Student: Which surface of the target does this minibinder cover?

Tutor: A mostly helical face of an HPt domain-containing protein from Planctomycetaceae, where leucines and a methionine are flanked by charged residues and histidines. Every structure and binding outcome here is computed, not measured.

Student: The target is: MTDYRHEIDFKSMMERLGGLWDLAEELASMTITDAPIVLGHLKNSLALEDLESAHRHAHSLKGLVATVGCTRCEATASRIEKLIAAGDFETSRALLPELTIQLDQSLQGLKQIIDDGQSSSQS

The starting binder, our first parent, is: SKKEELIKKLKNVIKLLYEGRYMYENLGPDETIKSFAQRLMKLAEKYIDKILKELEEEEEEEEEEED

Structure prediction before any mutation:
């Protein structure tokens, strides 16, 4: 399995979370569950060219992945948000495959980090 | 110090609580994000309570040393 831990700015995430590993684990689990759902909503909104909904879903995904340090996903979601605000749905949709890959890799990185912490926390 | 460390942790988790409120109020009507924000705030409150309990224990230990 490819190592995706580098997709996560772990130091920044832990600083934000007060160094609390259990908090980080719970937040990561929440993100792994919910981020794909929000990405699906963004994709649907862009297919319908619903500017208001697409903009909100892009903004939402950006905020969600930022909480766990998914830096690359955050940057691509931000680009899509700006393109939607400018009315450029064609370019926005063209970035969705890239965003999808980046999110998948980031979530694998989160899982790998959680798995490492669970192994280390065993006496 | 242990108190200083706990206060620093507390400040960071309080910021997380405010981030959750921002998400709930500002990221639109997406039900998934609203649920996420509510769970994030509840999670932050849980850890705030844990840290406050540890601070109370530190104050009780200091009071017992004076007695």
């Amino acid at each position: 399995m490819t190592d995706y831990r580098h997709e996560i700015d772990f130091k920044s995430m832990m600083e934000r979370l007060g160094g609390l590993w259990d908090l980080a684990e719970e937040l990561a689990s929440m993100t792994i569950t919910d981020a794909p759902i929000v990405l699906g909503h963004l994709k649907n909104s862009l297919a319908l060219e619903d500017l208001e909904s697409a903009h909100r879903h892009a903004h939402s995904l950006k905020g969600l992945v930022a909480t766990v340090g998914c830096t690359r996903c955050e940057a691509t979601a931000s680009r899509i948000e700006k393109l939607i605000a400018a009315g450029d749905f064609e370019t926005s949709r063209a970035l969705l495959p890239e965003l999808t890959i980046q999110l998948d890799q980031s979530l694998q990185g989160l899982k790998q980090i959680i798995d490492d912490g669970q192994s280390s926390s065993q006496s | 110090s242990k108190k200083e460390e706990l206060i620093k942790k507390l400040k960071n988790v309080i910021k997380l609580l405010y981030e959750g409120r921002y998400m709930y109020e500002n990221l639109g009507p997406d039900e998934t994000i609203k649920s996420f924000a509510q769970r994030l705030m509840k999670l932050a409150e849980k850890y705030i309570d844990k840290i406050l309990k540890e601070l109370e224990e530190e104050e009780e230990e200091e009071e017992e040393e004076e007695d």

Does Lys9Arg + Leu16Tyr improve affinity? In the binder's first helix, Lys9 rests on target Gly18, and Leu16 on target Leu17 and Leu23.

Tutor: No, predicted affinity drops sharply. Arg9 adds a hydrogen bond to target Gly18's backbone. Tyr16 gains one to target Arg16 but leaves Leu23. The ring may fit that leucine patch poorly, though the edits aren't separated.

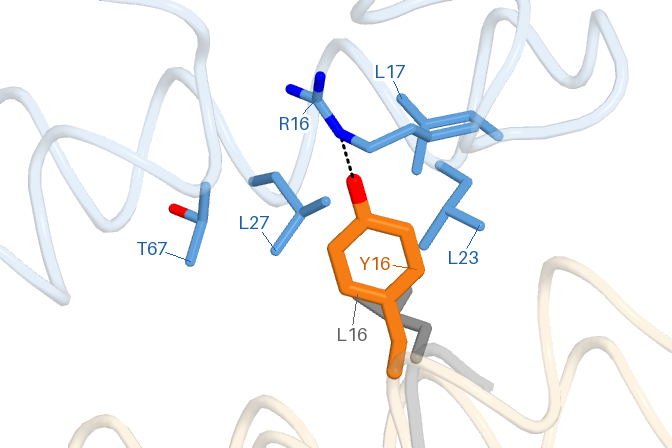
Leu16Tyr near target Arg16, Leu17 and Leu23, with the old side chain gray, the new one orange and target residues blue. Each close-up shows one of several predicted models, with close polar atoms joined by dashes; the description keeps to bonds found in a majority of the models.

Student: Would Leu43Ile mature affinity? This second-helix leucine lies against target Leu23 and Glu26.

Tutor: No, it erodes modelled affinity. Ile43 trades target Leu23 for Met30, and binder Asp30 loses its hydrogen bond to target His57. Branching nearer the backbone probably spoils the fit.

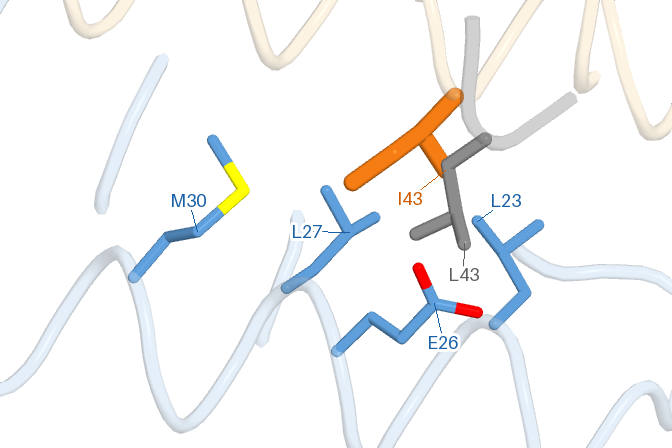
Leu43Ile with target Leu23, Glu26 and Met30.

Student: What's the verdict on Pro29Glu + Asp30Met, in the loop? Pro29 touches target Arg56, and Asp30 hydrogen-bonds to target His41 and His57.

Tutor: Unfavorable: weaker predicted binding. Glu29 forms a salt bridge with target Arg56, while Met30 contacts the histidines and Val38 without hydrogen bonding. Losing those bonds, or proline's rigidity, may outweigh the bridge.

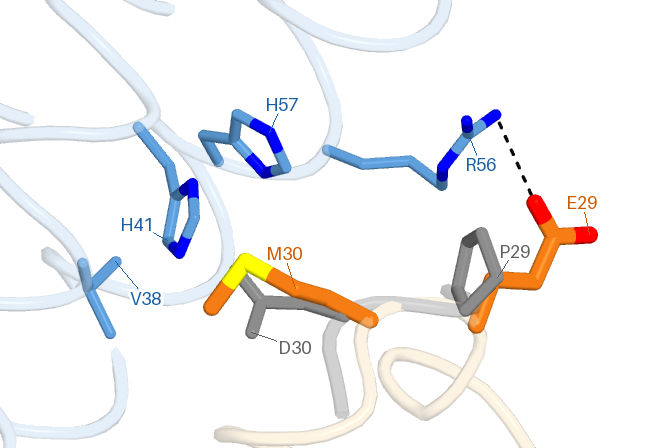
Pro29Glu + Asp30Met with target Val38, His41, Arg56 and His57.

Student: What's the likely effect of Arg39Phe? The second-helix arginine lies on target Met30 and forms a salt bridge with target Asp34.

Tutor: Likely a large loss in binding. Phe39 meets target Met30 and Glu26 but cannot pair with an acid, which suggests the positive charge matters.

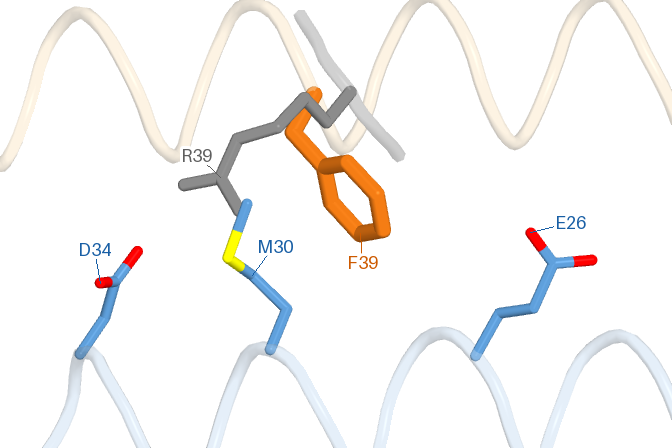
Arg39Phe with target Glu26, Met30 and Asp34.

Student: What might Asp30Ile + Tyr47Phe do? Asp30 holds the target histidines. Tyr47, in the second helix, touches target Leu20, Asp22 and Leu23, and hydrogen-bonds to Glu26 and Leu23's backbone.

Tutor: Likely diminish binding, by the model. Both replacements keep their packing but lose their hydrogen bonds, and either could be responsible.

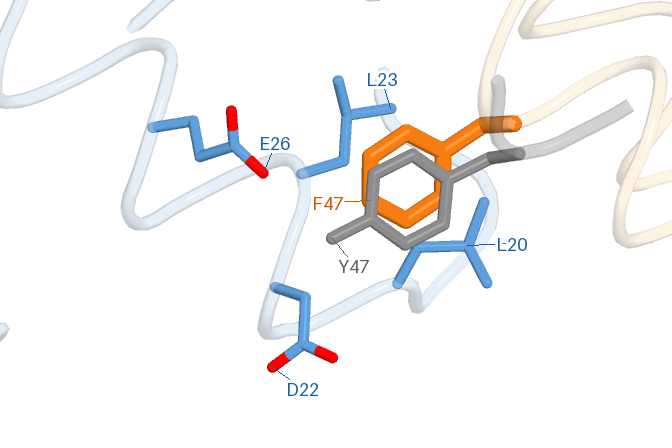
Tyr47Phe with target Leu20, Asp22, Leu23 and Glu26.

Student: What happens with Glu19Lys + Asn26Asp? These first-helix residues only graze target Arg16 and His59, respectively.

Tutor: Predicted binding increases, and this design becomes the parent. Lys19 reaches target Thr67, while Asp26 still just brushes His59. Such modest contact changes don't show which edit helps.

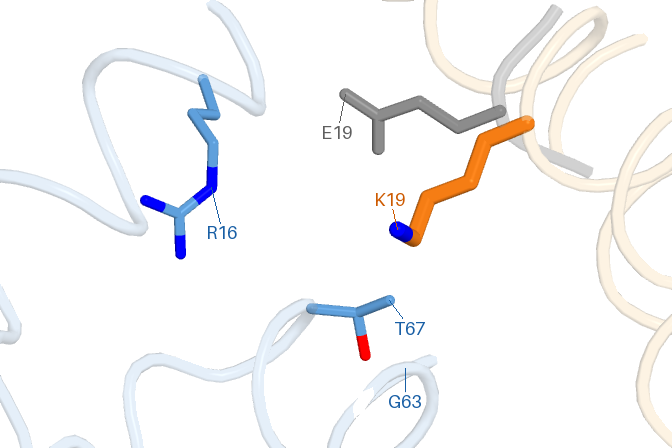
Glu19Lys with target Arg16, Gly63 and Thr67.

Student: Does Ile33Phe + Phe36Glu improve affinity? In the second helix, Ile33 sits on target Val38 and Ser60, and Phe36 on target Met30, Asp34 and Leu64.

Tutor: No, predicted affinity falls steeply. The binder can't be placed reliably, so new contacts are unknown. Crowding at 33, or an acid in a largely greasy site beside target Asp34, could be the cause.

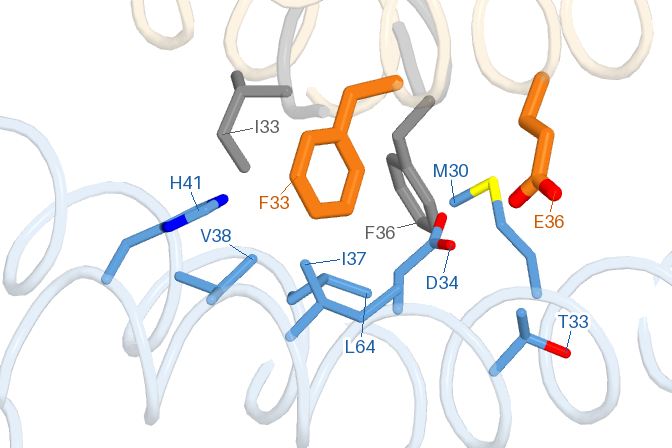
Ile33Phe + Phe36Glu with target Met30, Asp34, Val38 and Leu64.

Student: Would Tyr47Val mature affinity? The tyrosine still spans target Leu20, Asp22, Leu23 and Glu26.

Tutor: No, it severely erodes modelled affinity. Val47 keeps only target Leu20, and binder Leu16 slips off target Leu17. In this parent, the shorter side chain may loosen neighboring packing too.

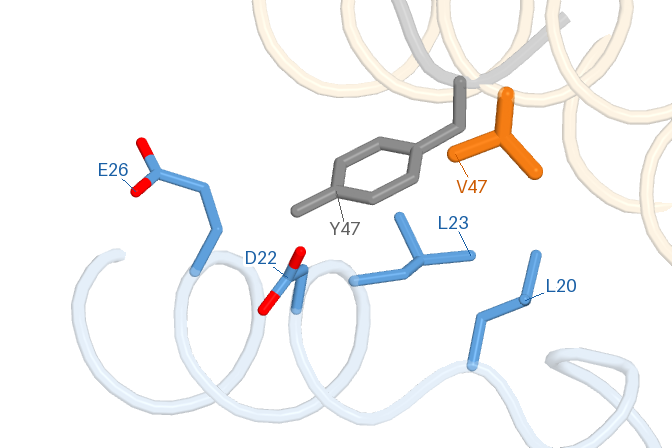
Tyr47Val with target Leu20, Asp22, Leu23 and Glu26.

Student: And the verdict on Leu40Met + Tyr47Val? Alongside that tyrosine change, it replaces a second-helix leucine that skims target Leu27 and Met30.

Tutor: Unfavorable: much weaker predicted binding than the parent. Met40 settles on target Leu27, but Val47 makes only glancing contacts, and binder Leu16 again loses target Leu17. Valine alone does similar damage, so methionine offers no evident rescue.

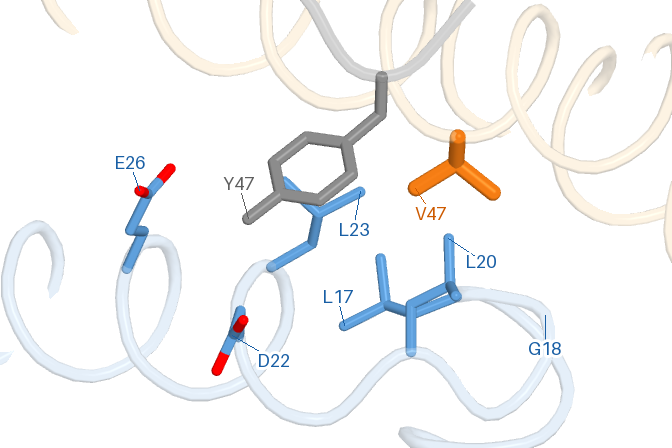
Tyr47Val with target Leu17, Gly18, Leu20 and Leu23.

Student: What's the likely effect of Leu16Asp + Leu27Ala? Leu16 covers target Leu17 and Leu23, and binder Leu27, ending the first helix, meets target Ser60.

Tutor: Likely a loss in binding. Both new residues hardly reach the target. I suspect the charge facing the leucine patch, though this pair can't establish that.

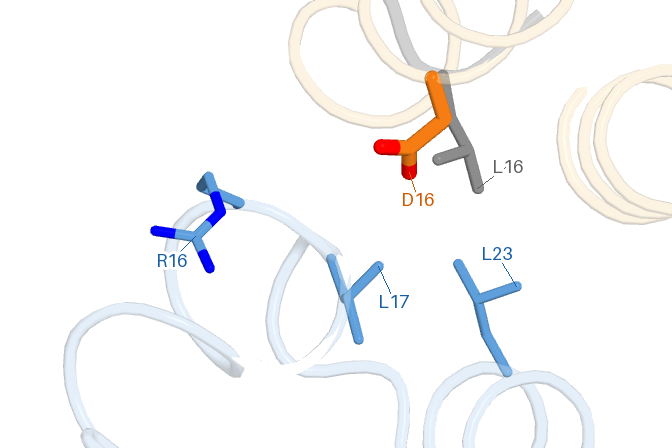
Leu16Asp with target Arg16, Leu17 and Leu23.

Student: What might Leu27Asn + Ile51Leu do? Binder Leu27 contacts target Ser60, and Ile51, in the second helix, grazes target Leu20.

Tutor: Likely nothing to predicted binding, so the parent stays. Asn27 hydrogen-bonds to target Ser60 and Leu51 rests on target Leu20, but binder Asp30 loses its bond to target His41. These may cancel.

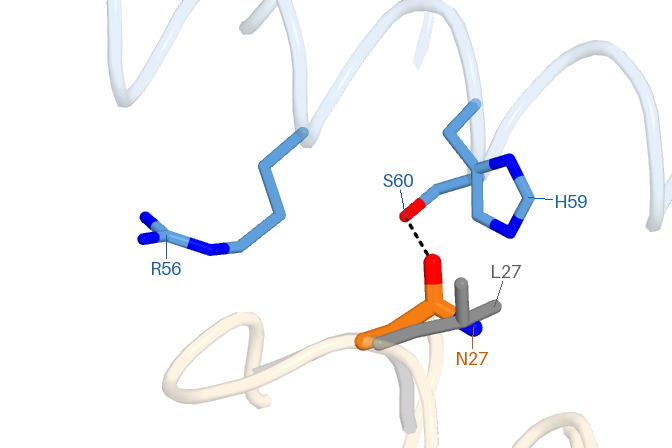
Leu27Asn with target Arg56, His59 and Ser60.

Student: Suppose I introduce Leu40Gln, where the leucine only skims target Leu27 and Met30. What happens?

Tutor: Predicted binding increases, making this the parent. Gln40 lies against target Leu27, which binder Leu16 now also reaches, and binder Lys19 hydrogen-bonds to target Thr67. The benefit may come from neighbors settling into place.

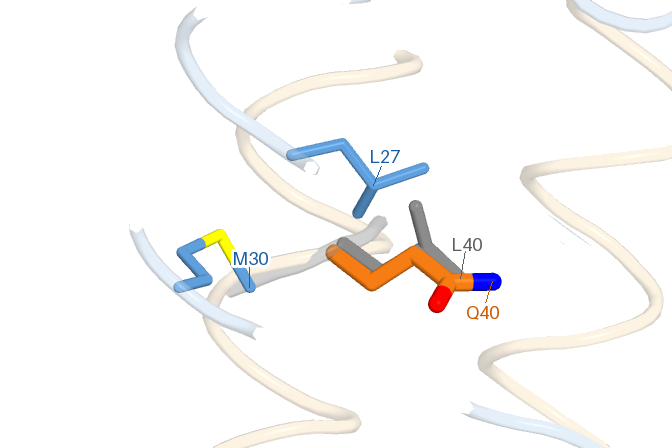
Leu40Gln with target Leu27 and Met30.

Student: Does Asn12Leu + Leu27Gly improve affinity? Asn12, in the first helix, touches target Arg16 and hydrogen-bonds to Glu15's backbone. Binder Leu27 now only brushes target Arg56, His59 and Ser60.

Tutor: Yes, predicted affinity improves, and both edits carry forward. Leu12 keeps target Arg16 without the hydrogen bond, and Gly27 makes little contact. Binder Asp26 gains a hydrogen bond to target His59, while binder Lys19 leaves target Gly63 and Thr67. Glycine may let the helix end adjust, but neither edit is isolated.

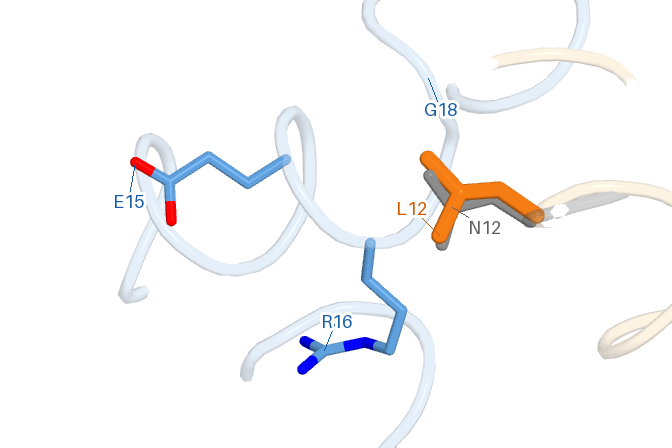
Asn12Leu with target Glu15, Arg16 and Gly18.

Student: Would Tyr47His mature affinity? Here the tyrosine touches target Asp22 and Leu23, with both its hydrogen bonds intact.

Tutor: No, modelled affinity stays flat, and the parent stands. His47 keeps only target Leu23, and binder Lys46 loses its salt bridge to target Glu26. The contacts don't explain why this costs so little.

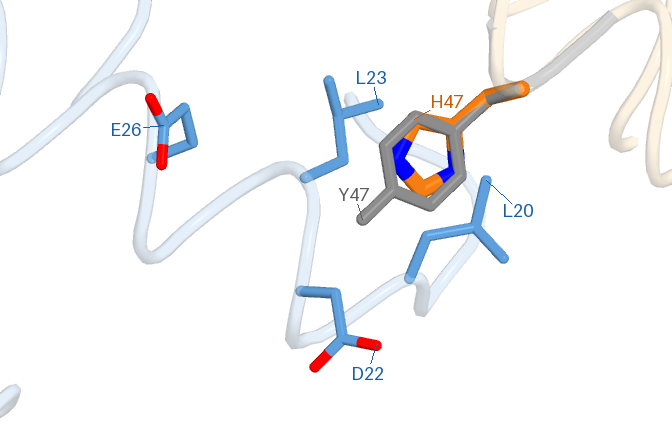
Tyr47His with target Leu20, Asp22, Leu23 and Glu26.

Student: What's the verdict on Glu5Lys + Pro29Asp? Glu5, in the first helix, has no lasting target contact, and Pro29 leans on target Arg56.

Tutor: Indifferent: no real predicted change. Neither new residue engages the target, and binder Asp26 lets go of target His59. That contact and the proline's both seem dispensable here.

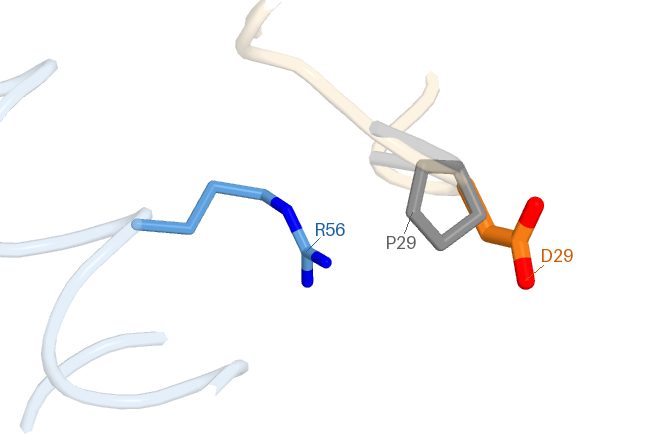
Pro29Asp with target Arg56.

Student: What's the likely effect of Ile33Val + Tyr47Arg? Ile33 meets target Val38 and Ser60, and Tyr47 meets target Asp22, Leu23 and Glu26.

Tutor: Likely no real change in binding. Val33 preserves both contacts, as a similar branched side chain might. Arg47 touches only target Leu20, pairing with neither acid, and binder Lys46 again loses its salt bridge.

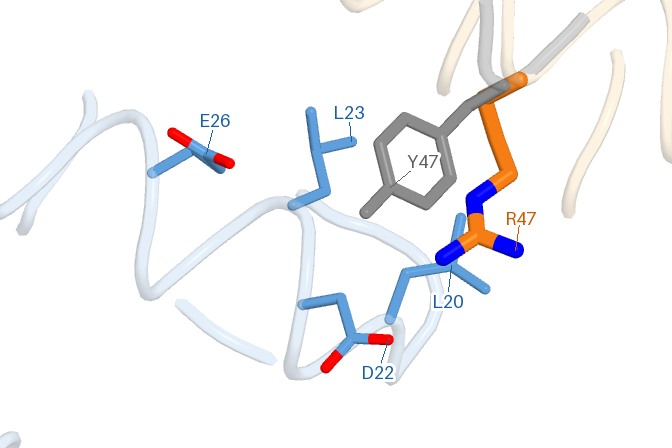
Tyr47Arg with target Leu20, Asp22, Leu23 and Glu26.

Student: What might Tyr47Val + Ile51Leu do? Tyr47 has those same partners, and Ile51 grazes target Leu20.

Tutor: Likely nothing, by the model. Both new residues scarcely meet the target, and binder Lys46 loses its bridge. Unlike in the earlier valine designs, binder Leu16 keeps target Leu17. The intervening edits may make tyrosine less necessary, or Leu51 may compensate.

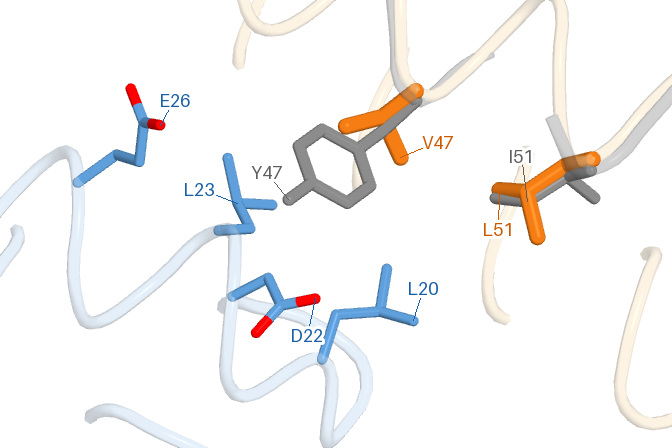
Tyr47Val + Ile51Leu with target Leu20, Asp22, Leu23 and Glu26.

Student: What happens with Glu62Gly + Glu63Asp? Neither residue in the binder's acidic tail holds on to the target.

Tutor: Predicted binding stays put. The replacements make no lasting contact either, presumably being too far away.

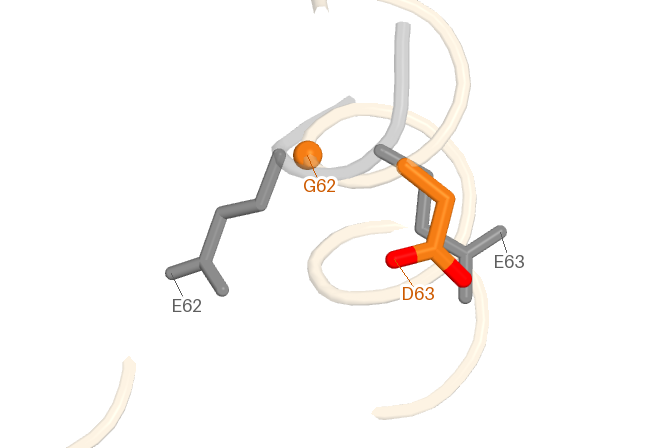
Glu62Gly + Glu63Asp, with no target residue close enough to draw.

Student: Which design is best overall?

Tutor: The one carrying Asn12Leu + Glu19Lys + Asn26Asp + Leu27Gly + Leu40Gln. Its interface is confidently modelled, and it is predicted to bind far better than the start.

Its sequence is: SKKEELIKKLKLVIKLLYKGRYMYEDGGPDETIKSFAQRQMKLAEKYIDKILKELEEEEEEEEEEED

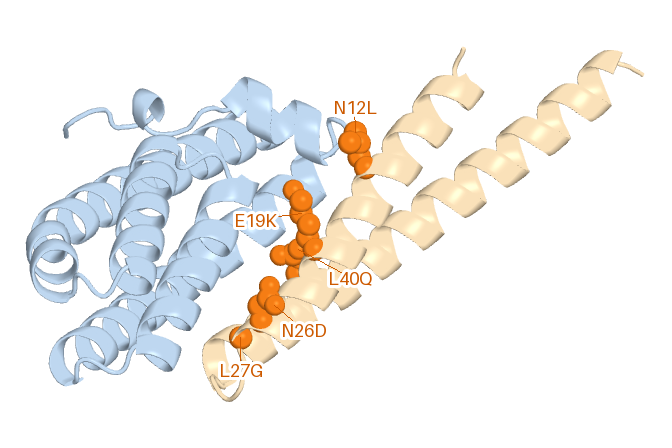
The whole final complex, with the target pale blue, the binder pale orange and side chains that differ from the start as orange spheres.

Student: So what does this target want from a binder?

Tutor: The predictions favor nonpolar packing bordered by matched polar groups. Binder Leu16 and Leu43 cover the target's Leu23 and Leu27, with Gln40 alongside. Binder Phe36 covers target Met30 and Leu64, and isoleucine or valine at 33 suits target Val38. At the border, they favor binder Arg39 against target Asp34, and binder Asp30 against target His41 and His57.

Tyrosine at binder 47 is the safest choice, although the improved parent tolerates replacements. Binder position 27 needs no large side chain, and the tail edits make little difference.

The predictions disfavor phenylalanine at binder 39 and isoleucine at 43. On evidence from paired edits only, also avoid greasy residues at 30, tyrosine or aspartate at 16, and phenylalanine at 33 combined with glutamate at 36.